Engineer: How does a small helical binder grip a surface where greasy side chains sit among charges and exposed loop backbone? Whatever it covers gives up contact with water, which is costly for polar groups left without a partner. The target is a bacterial dinitrogenase iron-molybdenum cofactor biosynthesis domain-containing protein.

Target sequence: MKIAVPVWEGKVSPVFDTATRLLVVQMEGRREKERFTTPLHEEEPSRRCLYLKNIGVDTLICGAISRPFFEMLSAFGMEVIAWITGPQEKVIDAWMNGCLLREEFLMPGCSHDSLYGEG

Starting 68-residue minibinder: MDWEERLGEAETMEEFFRIMAEFLEEGPFESMSELLRILERGFRRFAERHPEEAEPYAEEYLRAFRRQ

Co-folded model of the target and the binder:
Amino acid sequence: MKIAVPVWEGKVSPVFDTATRLLVVQMEGRREKERFTTPLHEEEPSRRCLYLKNIGVDTLICGAISRPFFEMLSAFGMEVIAWITGPQEKVIDAWMNGCLLREEFLMPGCSHDSLYGEG
Amino acid sequence: MDWEERLGEAETMEEFFRIMAEFLEEGPFESMSELLRILERGFRRFAERHPEEAEPYAEEYLRAFRRQ
């Protein structure tokens, strides 16, 4: 299983749409097996999302994200956990421990309900 | 709509992020440079009017918005 985090200077990038680097972590269960970073050069929306699909990303943990990107990644079968802020290592650790959705990692004023729809 | 102005008129960081979310409903954007410029200018205007609200985020977010 692979999780991905757009990163900037050791932190989750504030906006997925414009992020230029992606940290990819290969998981075996909830334990990290290996990781690498890769440039995120594709700006065209379908090619950008396909790049994540071709890497094999299962879960994207990111900051702000536009609706069309969110919908396209979800249509590819990725879980998208958006509106997350913080140091990349704390965010990854929180995800592994099931604590990611605590208020300290949510951007202020962002409702978890709106992140996953209101259905 | 003048998103730079709307962002700059936020009274709190929470309001700033909510306006940013509204702006991002209009994506995908054809120009990433313009997207970043709007966010940077909006944040600078917000920070000028509410420096105490902006201070915890200013270094991180301005660097990210000004990507070189």

Analyst: All structures and binding outcomes here are computed, not measured. Each candidate carries a binder mutation and is compared with the baseline, the best design up to that point.

Engineer: What does R63E do in helix 4?

Analyst: R63 forms a salt bridge with target E9. Reversing the charge is predicted to be tolerated, and the baseline stays. E63 sits near the like charge of E9 but packs against target W8, which may offset the repulsion.

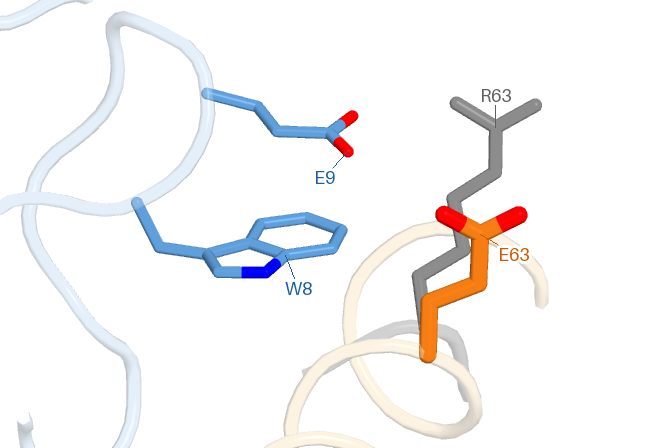
R63E near target W8 and E9, with the old side chain gray, the new one orange and target residues blue. In every panel, a dashed line is a polar contact in that particular model; the text follows the consensus of the predictions, so the two can differ.

Engineer: And E60S, in the same helix?

Analyst: E60 lies against target K11 and pairs with its charge. The modelled interaction is about unchanged, so the mutation is not kept. Serine retains the contact without the salt bridge, while binder F17 picks up target C110. That charge pair seems dispensable.

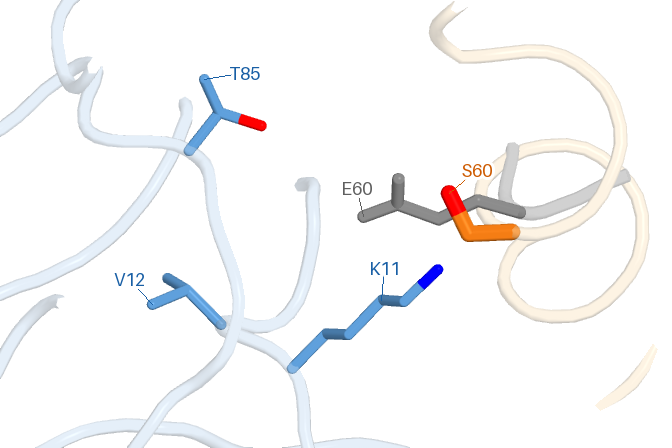
E60S with target K11, V12 and T85.

Engineer: What about F29N, in the loop after helix 2?

Analyst: F29 only grazes target D17 and S66. Asparagine is predicted to be damaging, and the candidate has no reliable placement on the target. Such light contacts explain little, though the ring may help shape the binder's loop.

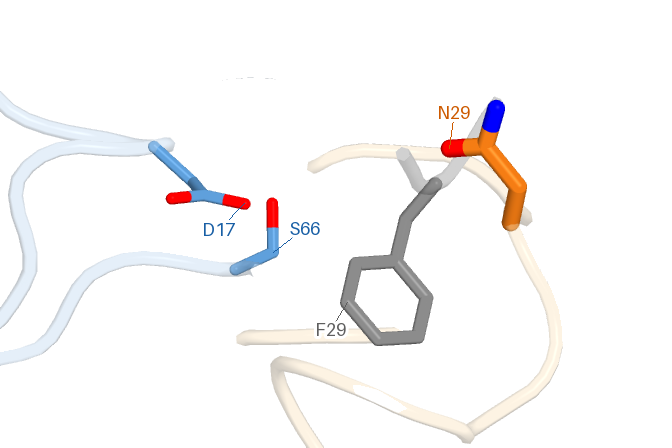
F29N laid onto the earlier design's pose, beside target D17 and S66.

Engineer: How does F17W fare in helix 2?

Analyst: F17 rests on target M107 and P108. With tryptophan, the modelled interaction gets weaker. Its contacts are uncertain, but the larger ring may not fit where phenylalanine meets this nonpolar patch.

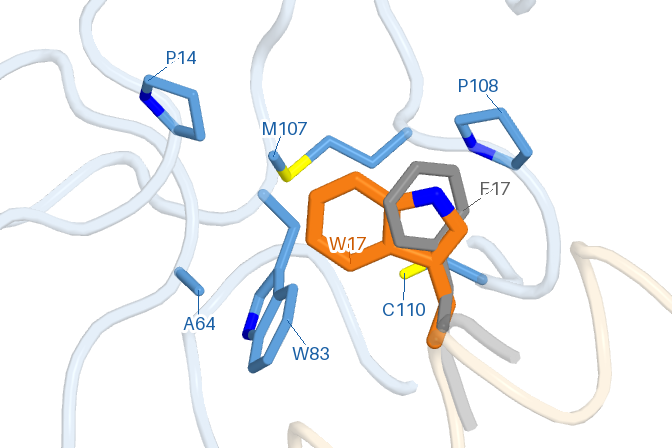
F17W among target P14, A64, W83, M107, P108 and C110.

Engineer: Back in helix 4, what happens with R63K?

Analyst: The baseline still has arginine paired with target E9. Lysine is predicted to be tolerated, with no gain to carry forward. It makes the same salt bridge, but since glutamate also serves here, the charge probably matters little.

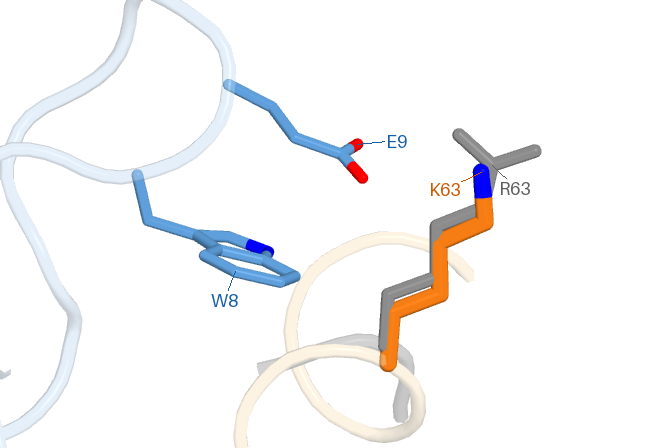
R63K beside target W8 and E9.

Engineer: What does E14L do in helix 2?

Analyst: E14 packs against target P108 and G109. The modelled interaction weakens with leucine, and no dependable binding arrangement emerges. A branched, greasy side chain may be a poor substitute for one that can lie along the loop while offering its charged tip to water.

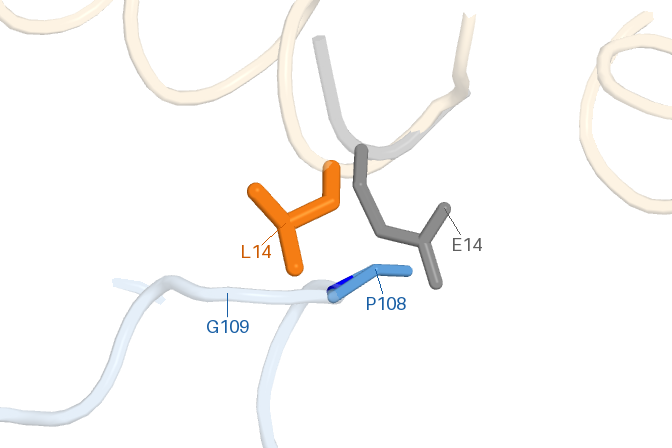
E14L with target P108 and G109.

Engineer: And L36T, in helix 3?

Analyst: L36 sits against target T18. Threonine is predicted to be tolerated, leaving the baseline in place. It only brushes T18, and other contacts shift: binder A64 gains a backbone hydrogen bond to T18, for example, while binder E60 loses its salt bridge to target K11. The gains and losses may cancel.

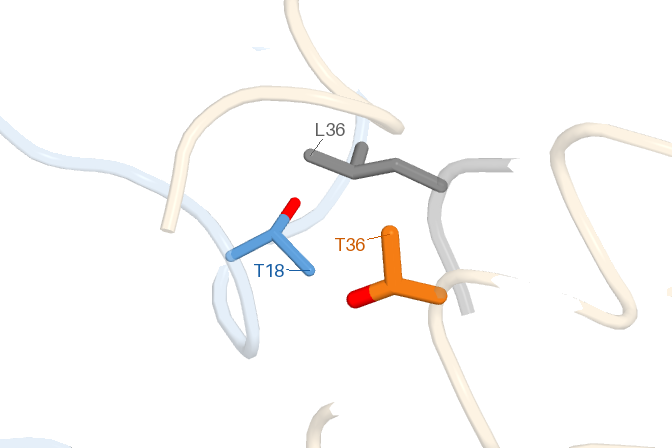
L36T next to target T18.

Engineer: What about E14M?

Analyst: This again replaces the glutamate lying on target P108 and G109. It is predicted to be damaging, and the binder cannot be placed with confidence. Methionine is unbranched, so branching alone cannot explain the leucine result. Losing glutamate's charge or polarity is the likelier common cause.

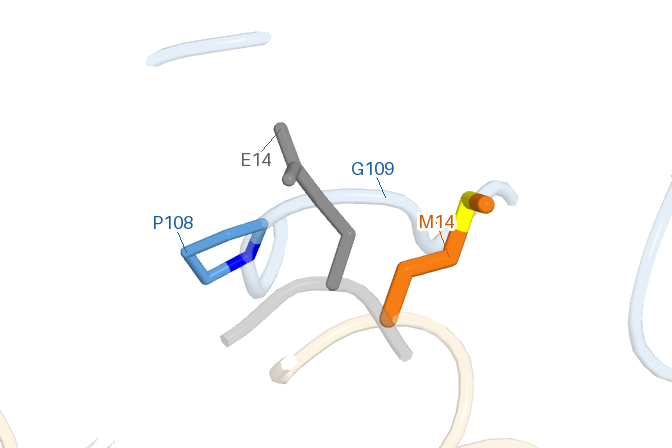
E14M beside target P108 and G109.

Engineer: How does F65M turn out, in helix 4?

Analyst: F65 makes glancing contact with target V15. The modelled interaction gets weaker, leaving no trustworthy view of the new contacts. Perhaps the rigid ring supports this end of the helix in a way that flexible methionine cannot.

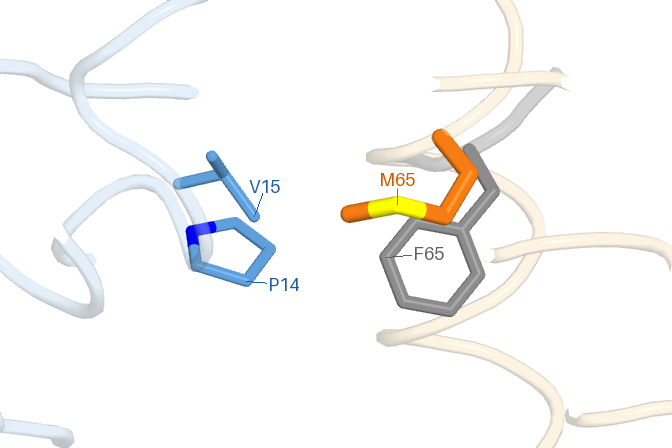
F65M near target P14 and V15.

Engineer: What happens with M32L, in helix 3?

Analyst: M32 lies against target D17 and T18. Leucine is predicted to be advantageous, and this candidate becomes the baseline. L32 keeps only D17, but helix 4 engages differently: binder E60 meets target P14, binder Y61 meets target M107, and binder A64 makes a backbone hydrogen bond to target T18. Some packing is lost, including binder E25 against target R67. Leucine may help by changing how the whole binder sits.

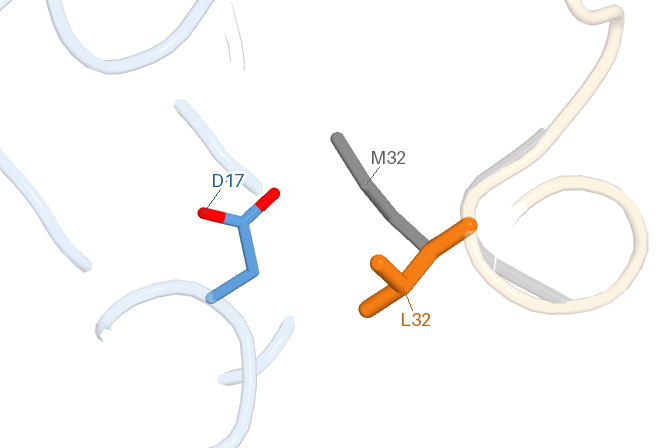
M32L beside target D17, with the old binder laid onto the new pose.

Engineer: On that baseline, what does R67H do in the binder's tail?

Analyst: Binder R67 packs against target T20 and forms a salt bridge with target E43, though it lies near the positive target R48. Histidine is predicted to be damaging. The pose is uncertain, but a shorter, mostly neutral side chain probably cannot maintain the pairing with E43.

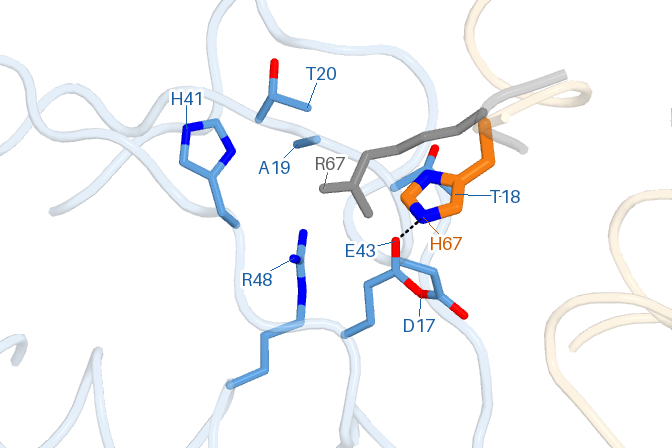
Binder R67H with target residues including T20, E43 and R48.

Engineer: And Y57I, in helix 4?

Analyst: Y57 just skims target P108. The modelled interaction gets much weaker, with no settled pose. That faint contact does not account for so large an effect. Tyrosine may support the binder's own fold, and isoleucine, which branches close to the backbone, could fit that space poorly.

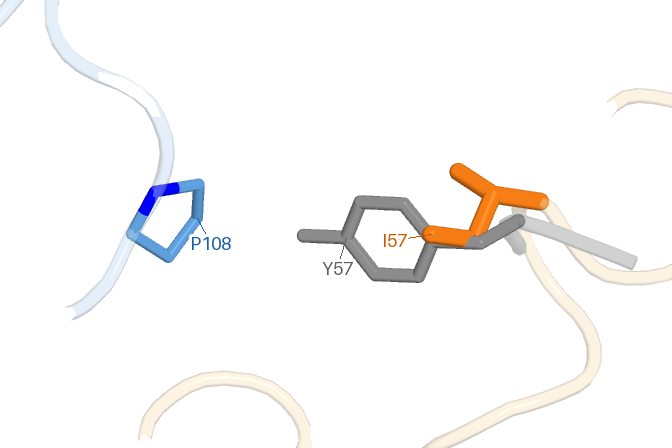
Y57I laid onto the earlier design's pose, near target P108.

Engineer: What about L24D, in helix 2?

Analyst: L24 nestles against target I65, S66 and W83, and its backbone hydrogen-bonds to that of target R67. Aspartate is predicted to be severely damaging, and no reliable complex emerges. It likely removes nonpolar packing while forcing a charge into a sheltered spot.

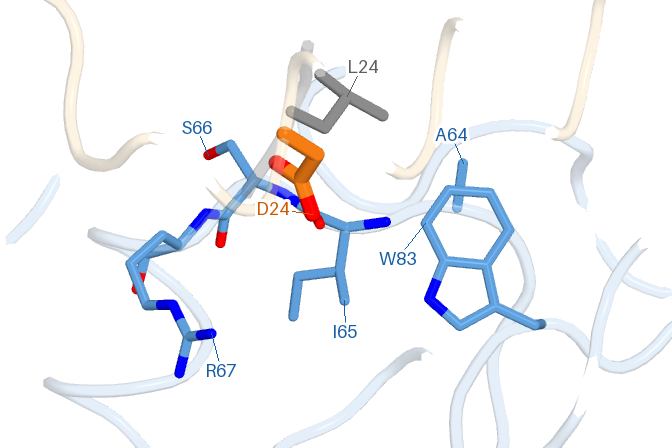
L24D laid onto the earlier design's pose, among target A64, I65, S66, R67 and W83.

Engineer: Next door, what does E25H do?

Analyst: In this baseline, E25 only brushes target R67, W83, S114, L115 and Y116. The modelled interaction holds about steady, so glutamate stays. Histidine packs against target R67, but that alone apparently adds little.

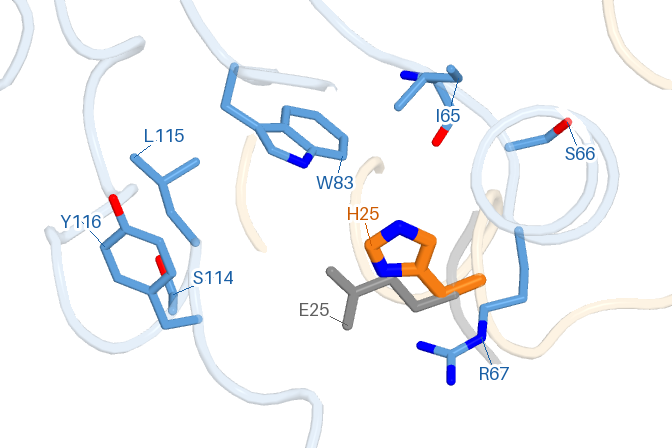
E25H with target residues including R67, W83, S114, L115 and Y116.

Engineer: And E25M?

Analyst: It replaces the same loosely engaged glutamate. The modelled interaction gets much stronger, and E25M joins M32L in the baseline. Methionine packs against target R67, F70 and W83 and makes a backbone hydrogen bond to that arginine. Its flexible, nonpolar chain seems to settle against aromatic surface that neither glutamate nor histidine uses well.

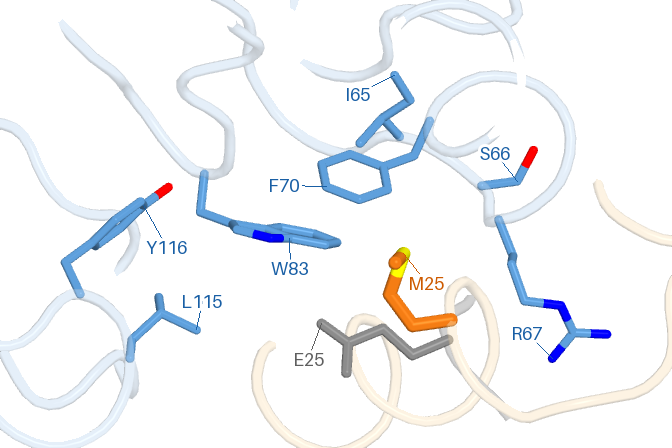
E25M with target residues including R67, F70 and W83.

Engineer: How does L24M fare beside it?

Analyst: L24 still touches target I65, S66 and W83, with its backbone bond to target R67. Methionine is predicted to be advantageous and is carried forward. It preserves those contacts and also reaches target A64, suggesting that a longer nonpolar chain fills the space better. Elsewhere, binder Y57 loses its packing against target P108.

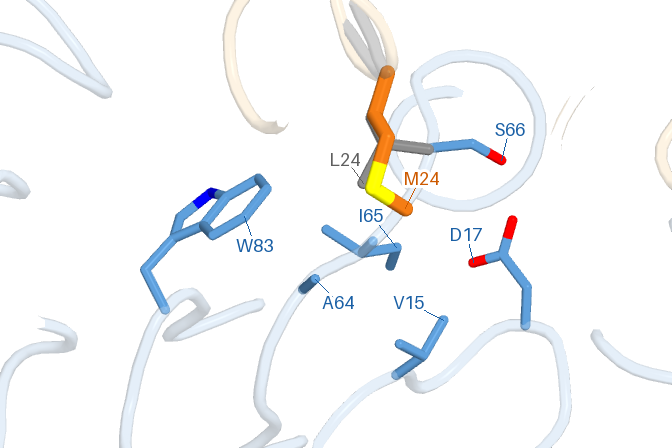
L24M among target V15, D17, A64, I65, S66 and W83.

Engineer: What does L32V do in helix 3?

Analyst: L32 rests against target D17. Valine is predicted to be tolerated, but does not displace the baseline. It touches target D17 and F69, while binder M25 gains packing against target W83, a contact that comes and goes between models, and binder A64 loses target P14. Valine appears to supply enough bulk.

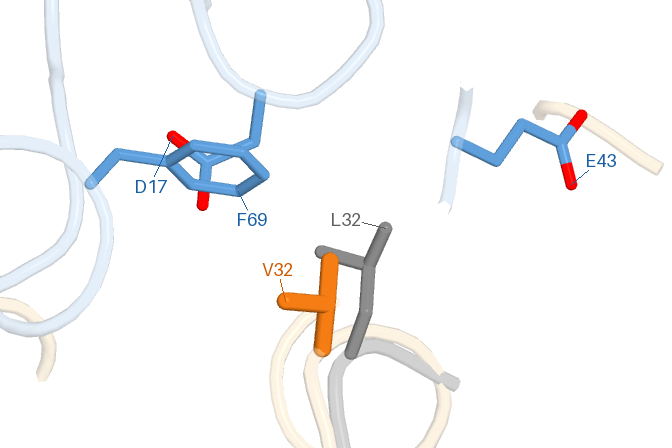
L32V near target D17, E43 and F69.

Engineer: And L32A?

Analyst: The starting point is again leucine against target D17. With alanine, the modelled interaction gets far weaker. A32 holds no consistent contact with the target, even though binder M25 again picks up target W83. A methyl group is probably too small to support this side of the interface.

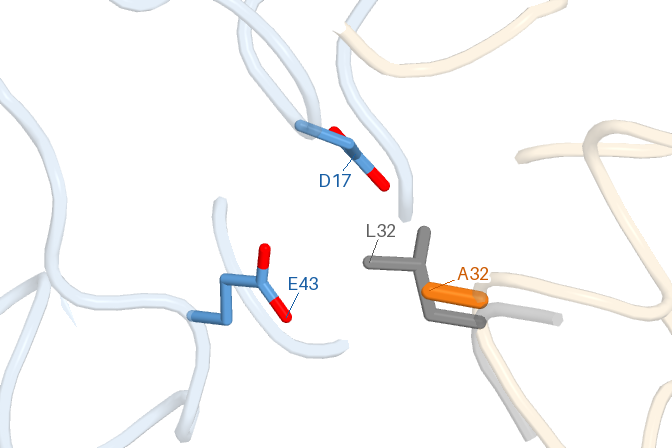
L32A near target D17 and E43.

Engineer: Which design comes out best overall?

Analyst: The one combining M32L, E25M and L24M. Its modelled interaction is much stronger than the starting design's, and its interface is predicted with confidence.

Final sequence: MDWEERLGEAETMEEFFRIMAEFMMEGPFESLSELLRILERGFRRFAERHPEEAEPYAEEYLRAFRRQ

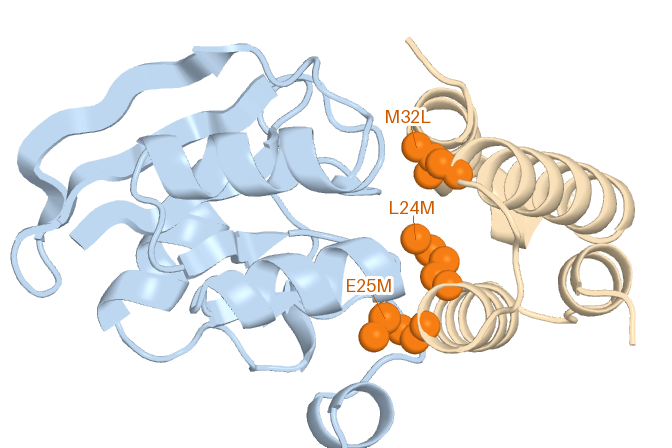
The whole final complex, with the target pale blue, the binder pale orange, and the side chains from L24M, E25M and M32L as orange spheres.

Engineer: So what does this target want from a binder?

Analyst: The predictions favor flexible, nonpolar side chains at binder positions 24 and 25. Methionines there cover the target patch formed by A64, I65, S66, F70 and W83, with backbone hydrogen bonds to target R67. Position 32 favors a medium-sized, branched nonpolar residue against target D17, with leucine and valine about equal.

The predictions also favor keeping binder E14 and F17 on the target loop around P108, and binder R67 within reach of target E43. The binder's aromatic F29, Y57 and F65 seem to matter more than their light contacts suggest, although each conclusion rests on a single replacement. Positions 36, 60 and 63 accept the changes tried, even where a salt bridge disappears.

The changes to avoid, by these predictions, are aspartate at 24, alanine at 32, tryptophan at 17, histidine at 67 and greasy replacements at 14. Added nonpolar character appears to help where it meets a matching target surface: the same glutamate-to-methionine mutation is predicted to be strongly advantageous at 25 and damaging at 14.